The target is the replicative helicase inhibitor G39P N-terminal domain-containing protein from Pseudomonadota.

Target sequence: MQDKPTQPTAGPATAASAISSPTGHGRSERARATESHIDAINQAFELFRLNYHNQYFAAFPDVQTLNMAKRLWLDALTRFSPEAILQGARRVIEASDFLPTVHKMIVACEGDNQTHGLPDTHAAYVEACNAASPKAEQRWSHPAVYLAGMAADWYFLATQPEKTAYPVFAQHYKSLCEQVRAGTRLQMPERKALPETIETPLSSAENRERLASLRKALDI

Starting minibinder: SEEEEDERLFLRMMRRAHAMVERDMPDASPEEKRRRMRPVFKHMARAQGGFSADEVDALIDEAMQ

A model of the two together, with the target as the first chain:
């Protein structure tokens, strides 16, 4: 068993600029997240240095300019998780020959709903309307669908026509999707890990039985 | 439009840069603060293609108000 890893600080520190961590000890979860965000920004800029070389040095010709840019980017991208920031940087590099602006970086960090496993809004609405009770114990395609249904009110969804209920559901779902794309990890309230083996793909008959149960549960 | 959204983001970033400069260099002259901010935005403005160097300076002055 290896004794530890002192993190090798080996990397050539030729890009001497790094944003200092404001704190690292035992404070809040936000303070720890800030350190991880700083690391992600530094890694994204290193990827840009390696992939855009001349453009990078033309944009950031000295340490003061680079540090200011990193701090501005950190502030602009704070709403994204560190992982989303790194994935955004990779998407830009794969798609563009040009060093991105912050706006292009924001778009790349957002990605799309499909990238995050989020069903489209109407499919999510149908899933929410068809869910059996207890709602929290069902197998949801994404926690955002459950949370949007809860926010729209399950009784409201069950009793109102789509013309009325869908806009309310969609407003909540869109907001949750924005949070997910920004890196928020949504969780089911009081959810227990279910044995996943009982959630094998459902047959058509099982789907019909679920729909019948849903109608019964909603028929007040 | 996308161009209007880029301009709004650009201005927001200038206001944030001003806040950073005021925090980091509170005793610096206004001209030194501008000099600190200018290079970051000059290159970004060229990459976007929307602002001349004089326009960047004017926007920095507005953000510092």
């Amino acid at each position: 068993m290896q004794d530890k890893p002192t993190q090798p600080t080996a990397g050539p520190a030729t890009a001497a600029s790094a944003i200092s961590s404001p704190t690292g000890h035992g404070r809040s979860e936000r303070a720890r997240a800030t350190e991880s965000h700083i690391d992600a920004i530094n890694q994204a800029f290193e990827l840009f240095r390696l992939n855009y070389h001349n453009q990078y040095f033309a944009a950031f010709p000295d340490v003061q300019t680079l540090n200011m840019a990193k701090r501005l980017w950190l502030d602009a991208l704070t709403r994204f998780s560190p992982e989303a920031i790194l994935q955004g940087a990779r998407r830009v590099i794969e798609a563009s020959d040009f060093l991105p602006t912050v706006h292009k970086m924001i778009v790349a960090c957002e990605g799309d709903n499909q990238t995050h496993g989020l069903p489209d809004t109407h499919a999510a609405y149908v899933e929410a309307c068809n869910a059996a009770s207890p709602k929290a114990e069902q197998r949801w395609s994404h926690p955002a669908v459950y949370l949007a249904g809860m926010a729209a009110d399950w009784y409201f969804l069950a009793t109102q026509p789509e013309k009325t209920a869908y806009p309310v559901f969609a407003q909540h779902y869109k907001s949750l999707c924005e949070q997910v794309r920004a890196g928020t990890r949504l969780q089911m309230p009081e959810r227990k890990a279910l044995p996943e083996t009982i959630e094998t793909p459902l047959s058509s008959a099982e789907n019909r039985e679920r729909l019948a149960s849903l109608r019964k549960a909603l028929d007040i | 439009s996308e161009e209007e959204e880029d301009e709004r983001l650009f201005l927001r970033m200038m206001r944030r840069a001003h806040a950073m400069v005021e925090r980091d260099m509170p005793d610096a002259s206004p001209e030194e603060k501008r000099r600190r901010m200018r290079p970051v935005f000059k290159h970004m403005a060229r990459a976007q293609g929307g602002f001349s160097a004089d326009e960047v300076d004017a926007l920095i002055d507005e953000a510092m108000q």

All structures and binding effects here are computed predictions, not experimental measurements.

## Mutant 1

Problem: The starting minibinder is the first template, the design to beat. Its L9 rests against target V102, H103 and I106, and its R36 against target Q64 and M68. Does L9→R + R36→K improve predicted recognition of the target?

Solution: No, predicted recognition worsens sharply. No reliable binding pose emerges. Placing a charge in a largely hydrophobic patch is a likely cause, though neither mutation is tested alone.

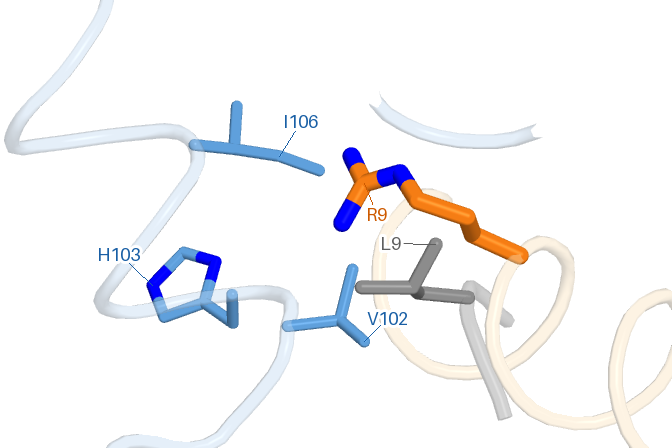
L9→R beside target V102, H103 and I106, with the old side chain gray, the new one orange and target residues blue. Throughout, dashed lines are the polar contacts of just the one model drawn; the text follows the consensus of the predictions, so the two can differ.

## Mutant 2

Problem: Binder M20 lies against target R71 and L72, and binder Q48 against target T101. Is M20→W + Q48→L predicted to bind more strongly than the template, or more weakly?

Solution: Far more weakly. Its placement is uncertain. Tryptophan may be too bulky to replace flexible methionine, or leucine may suit the target's polar T101 poorly.

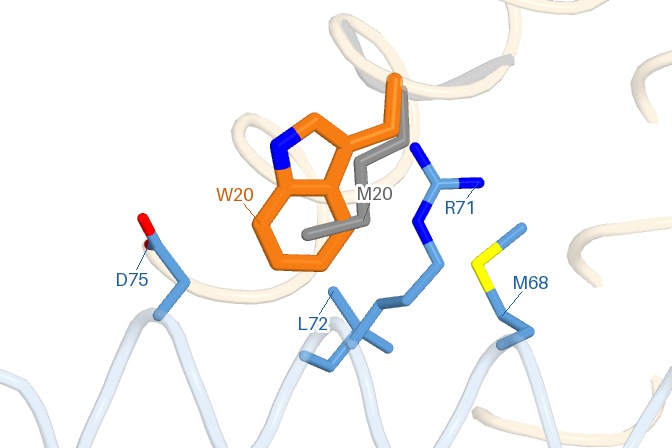
M20→W, overlaid on the template's pose, near target M68, R71 and L72.

## Mutant 3

Problem: Binder R16 forms a salt bridge with target D75 and, like binder A17, touches target L72. Binder Q48 meets target T101. Does R16→K + A17→I + Q48→N represent an improvement in predicted binding?

Solution: No, a large regression. There is no dependable complex to inspect, but branched isoleucine may crowd a space that fits alanine.

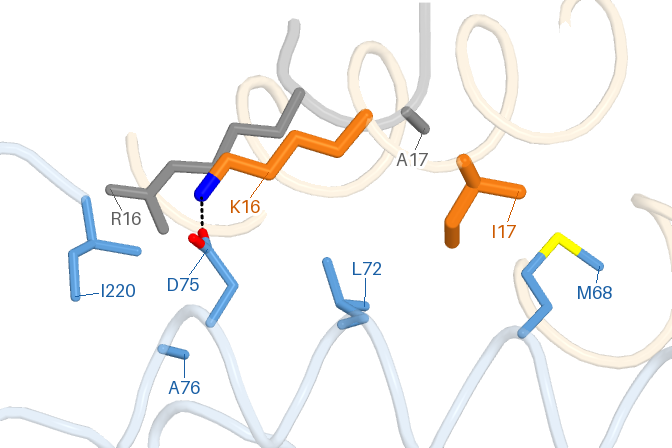
R16→K + A17→I near target M68, L72 and D75.

## Mutant 4

Problem: On the binder's second helix, M44 has no consistent partner and Q48 touches target T101. Does M44→Q + Q48→D confer better predicted recognition?

Solution: Yes, predicted recognition improves, and this mutant becomes the template. Q44 fits against target T101 and V102 and hydrogen-bonds to the V102 backbone, while D48 adds a hydrogen bond to target T101. Satisfying these polar groups probably helps, though the credit cannot be divided.

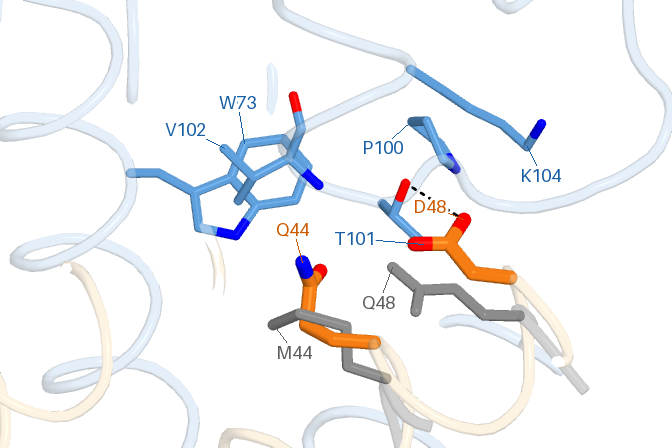
M44→Q + Q48→D near target T101, V102 and K104.

## Mutant 5

Problem: Binder R16 pairs with target D75, and binder R36 touches target Q64 and M68. Binder H43 contacts target A59 and L99 and hydrogen-bonds to the target backbone at L99 and P100. Is R16→K + R36→V + H43→F a stronger or weaker predicted binder than the template?

Solution: A much weaker one. K16 keeps the salt bridge, and V36 keeps its neighbours while its backbone hydrogen-bonds to target T65. Binder R35 and P39 gain contacts with target D62 and P61, respectively. F43 touches target A59 and L99 through T101, but lacks histidine's ring nitrogens and loses its hydrogen bonds, which plausibly outweighs the gains.

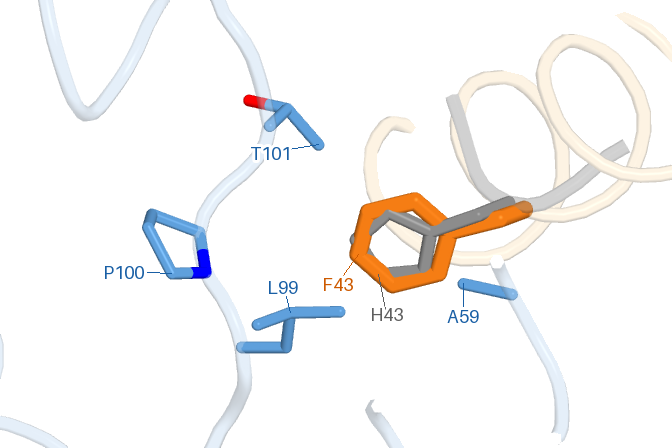
H43→F near target A59, L99, P100 and T101.

## Mutant 6

Problem: Binder R16 makes a salt bridge to target D75, and binder D48 a hydrogen bond to target T101. Does R16→N + D48→R improve predicted binding?

Solution: No; predicted binding is about the same, and the template stays. N16 hydrogen-bonds to target D75, while R48 only grazes target T101. Neither original interaction seems indispensable, although opposing effects could be cancelling.

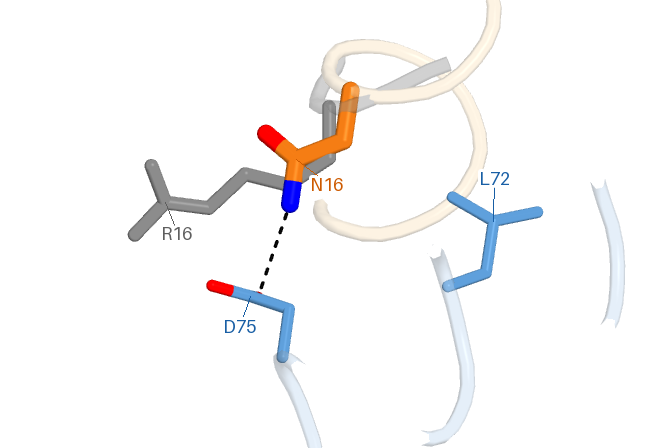
R16→N near target L72 and D75.

## Mutant 7

Problem: Binder R36 lies along target Q64 and M68, and binder A47 just reaches target L99 and T101. Does R36→V + A47→G confer improved recognition in the predictions?

Solution: No, predicted recognition worsens greatly. The binder finds no convincing position. The marginal contacts of A47 do not explain this, but flexible glycine may destabilize the second helix.

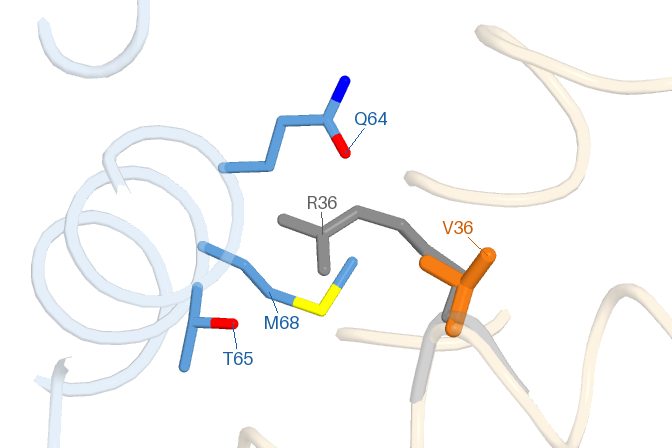
R36→V, overlaid on the template's pose, near target Q64, T65 and M68.

## Mutant 8

Problem: Binder M20 covers target R71 and L72, binder H43 bonds to the target's L99–P100 backbone, and binder A47 skims the same loop. Is M20→K + H43→W + A47→F expected to bind more strongly or more weakly?

Solution: Much more weakly. No trustworthy pose results. Two enlarged side chains may crowd the loop, and charged lysine may be a poor neighbour for target L72.

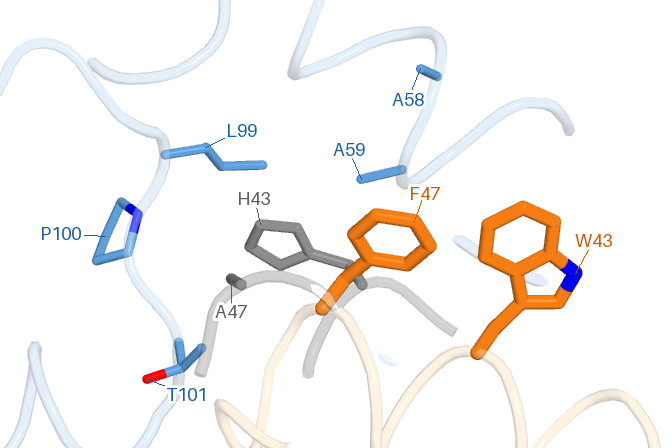
H43→W + A47→F, overlaid on the template's pose, near target A59, L99 and T101.

## Mutant 9

Problem: Binder P39 brushes target A59 and T65, and binder Q44 hydrogen-bonds to the backbone of target V102. Is P39→T + Q44→A an improvement in predicted binding?

Solution: No, a severe regression. The complex is poorly defined. Alanine cannot supply glutamine's hydrogen bond, a plausible cause, though replacing proline may also reshape the helix.

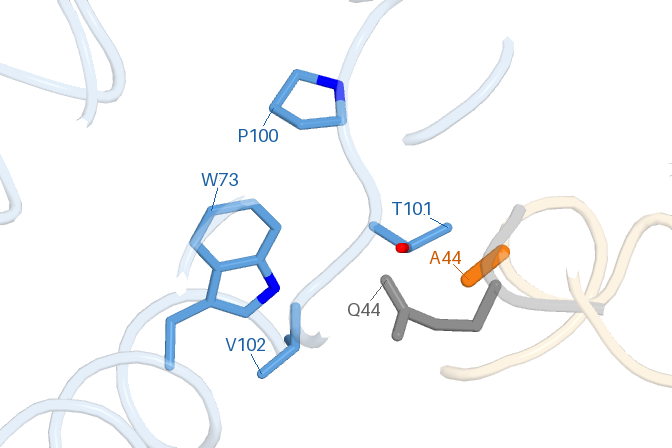
Q44→A, overlaid on the template's pose, near target T101 and V102.

## Mutant 10

Problem: On the binder's first helix, D6 hydrogen-bonds to target H103, M13 touches target L72 and V102, and R23 sits near target R71. Does D6→K + M13→L + R23→E improve predicted recognition?

Solution: Yes, predicted recognition improves greatly, making this the template. K6 touches target H103 without the hydrogen bond, L13 retains target V102, and E23 only just reaches target R71. New contacts do not explain the gain. Removing the repulsion between arginines may, with leucine's fit possibly contributing.

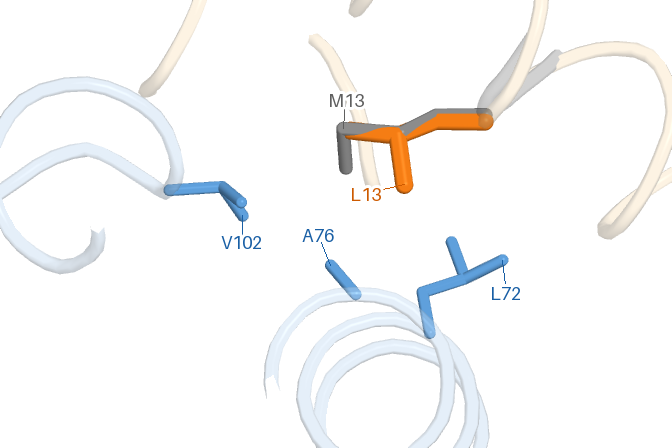
M13→L near target L72, A76 and V102.

## Mutant 11

Problem: Binder E2 touches target H103, and binder L9 nestles against target V102, H103 and I106. Which describes E2→D + L9→E: a stronger predicted binder than the template, or a weaker one?

Solution: A weaker one. D2 loses steady contact and E9 merely skims target V102 and I106, although binder V21 now meets target M68. Together with mutant 1, this suggests that position 9 prefers a hydrophobic side chain to either charge.

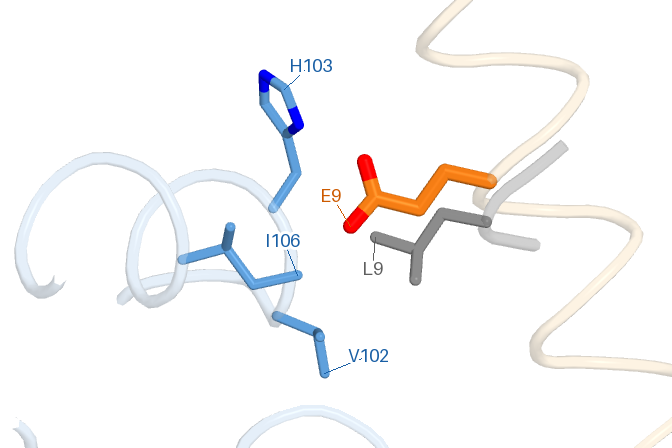
L9→E near target V102, H103 and I106.

## Mutant 12

Problem: Binder D24 pairs with target R71, binder V40 sits against target T65, M68 and A69, and binder H43 bonds to the target's L99–P100 backbone. Does D24→Q + V40→W + H43→V improve predicted binding?

Solution: No, it is a large regression. No credible binding arrangement appears. The mutations remove a charge, add bulk and discard a hydrogen-bonding ring, any of which could be responsible.

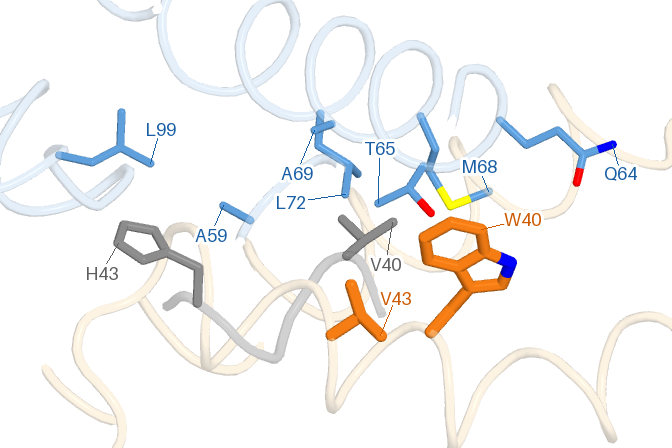
V40→W + H43→V, overlaid on the template's pose, near target A59, M68 and L99.

## Mutant 13

Problem: Binder E5 grazes target H103, while binder H43 touches target A59 and hydrogen-bonds to target L99 and P100. Does E5→N + H43→I confer better predicted recognition?

Solution: No, predicted recognition worsens. N5 has no stable partner, and I43 retains only target A59. Since E5 made little contact, losing histidine's hold on the loop is the likelier cause.

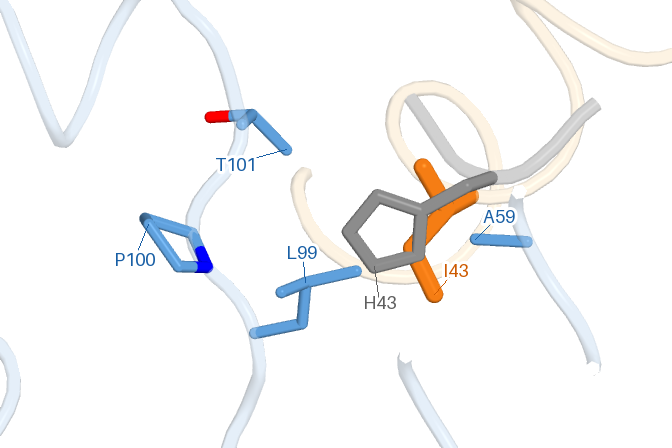
H43→I near target A59, L99 and P100.

## Mutant 14

Problem: Binder E23 lightly contacts target R71, and binder Q44 bonds to the backbone of target V102. Is E23→Y + Q44→T modelled as a stronger binder or a weaker one?

Solution: A far weaker one. It cannot be placed with confidence. Threonine is polar but may be too short to reach the target backbone, consistent with mutant 9; tyrosine could also contribute.

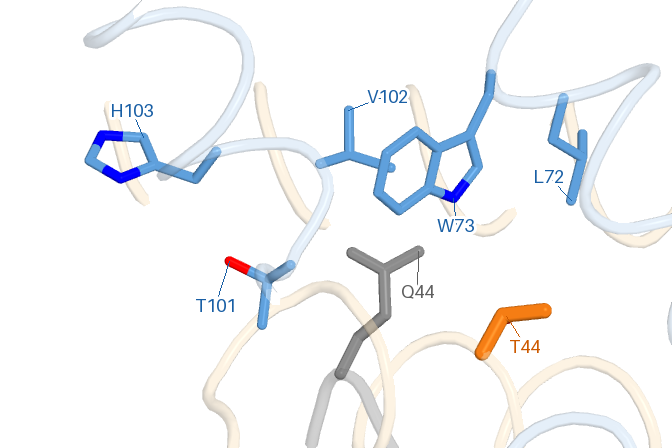
Q44→T, overlaid on the template's pose, near target W73, T101 and V102.

## Mutant 15

Problem: Binder R12 forms a salt bridge with target D75, and binder R36 leans on target Q64 and M68. Does R12→Y + R36→V represent an improvement in predicted binding?

Solution: Yes, an improvement, and it becomes the template. Y12 hydrogen-bonds to target D75. V36 touches target Q64, T65 and M68, and its backbone hydrogen-bonds to T65. Binder A17 and V21 gain target M68, and binder E23 forms a salt bridge with target R71, while binder R16 and V40 lose some packing.

Compact valine may let the binder settle closer to the target helix. Its presence here suggests that mutants 5 and 7 suffer from their other mutations, although their template differs.

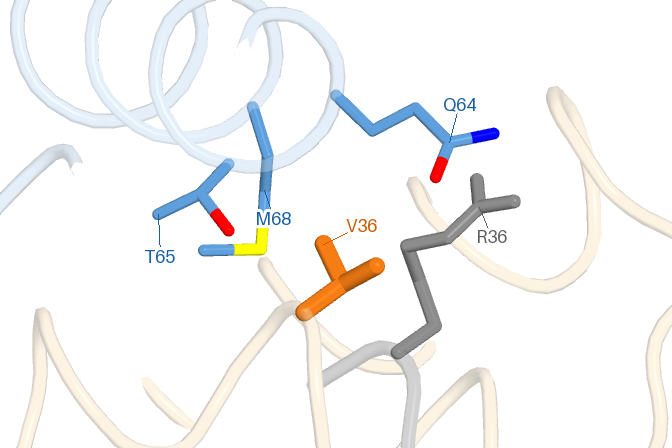
R36→V near target Q64, T65 and M68.

## Mutant 16

Problem: Binder P39 now rests on target A59 and P61, while binder D48 hydrogen-bonds to target T101 and pairs with target K104. Does P39→F + D48→L improve predicted recognition?

Solution: No, predicted recognition worsens sharply. F39 keeps only target P61, and L48 has no lasting contact. The binder shifts, gaining packing at target T101 and V102 but losing contacts with F60 and L72 and the hydrogen bond to T65. Phenylalanine's bulk may displace the helix just as leucine removes its polar attachments.

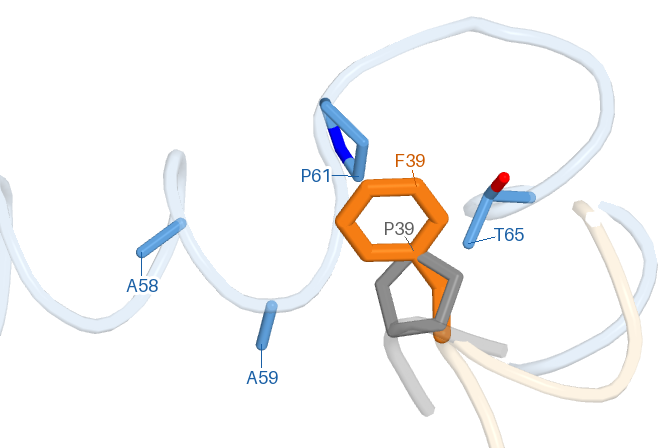
P39→F near target A59, P61 and T65.

## Mutant 17

Problem: Binder V36 fits against target Q64, T65 and M68, and binder P39 against target A59 and P61. Is V36→L + P39→I a stronger or weaker predicted binder than the template?

Solution: A weaker one. L36 loses target T65, including the hydrogen bond, and I39 trades target A59 for T65. Binder A17 releases target M68, and binder R35 releases target D62 and Q64. The larger side chains probably prop the surfaces apart.

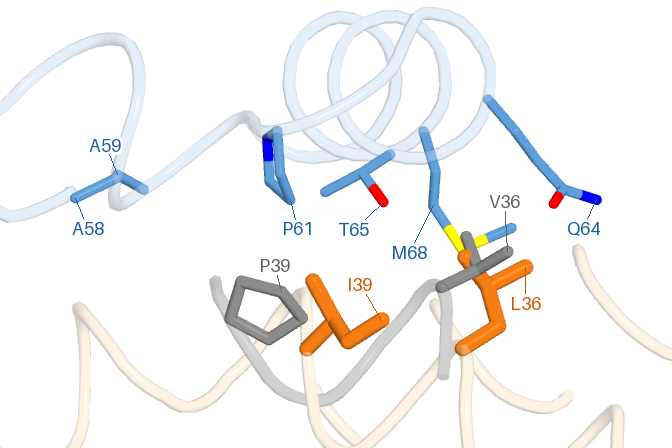
V36→L + P39→I near target P61, Q64, T65 and M68.

## What the predictions favor

Mutant 15 is the best design, with far better predicted binding than the start. It carries D6→K + R12→Y + M13→L + R23→E + R36→V + M44→Q + Q48→D.

Final sequence: SEEEEKERLFLYLMRRAHAMVEEDMPDASPEEKRRVMRPVFKHQARADGGFSADEVDALIDEAMQ

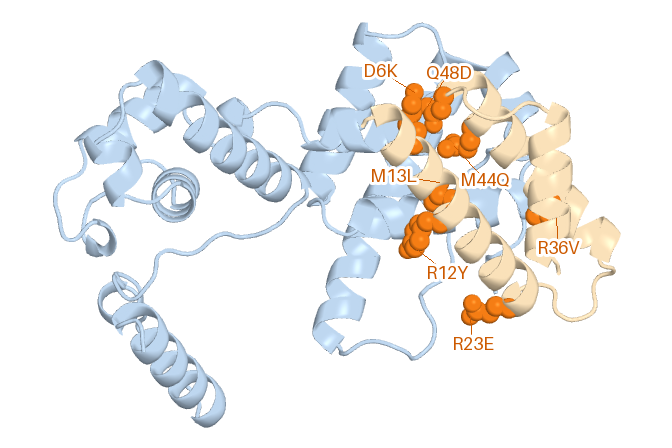
The final complex, with the target pale blue, the binder pale orange and side chains changed from the start as orange spheres.

Because mutations come in groups, preferences at single positions are inferences. On the binder's first helix, the predictions favor a hydrophobic face: L9 and L13 against target V102 and its surroundings, and A17, M20 and V21 over target M68 and L72. Beside this face, they favor acidic residues at 23 and 24 opposite target R71, and hydrogen-bond donors at 12 and 16 opposite target D75.

On the second helix, they favor compact V36, P39 and V40, with H43 and Q44 hydrogen-bonding to the target backbone at L99, P100 and V102. Every mutant replacing that histidine or glutamine fares worse. Binder D48 suits target T101 and K104, though arginine is tolerated there in one pairing.

The predictions argue against a charge at binder position 9, a positive charge at 23, large aromatic rings at 20, 39 or 40, glycine or phenylalanine at 47, and leucine at 48.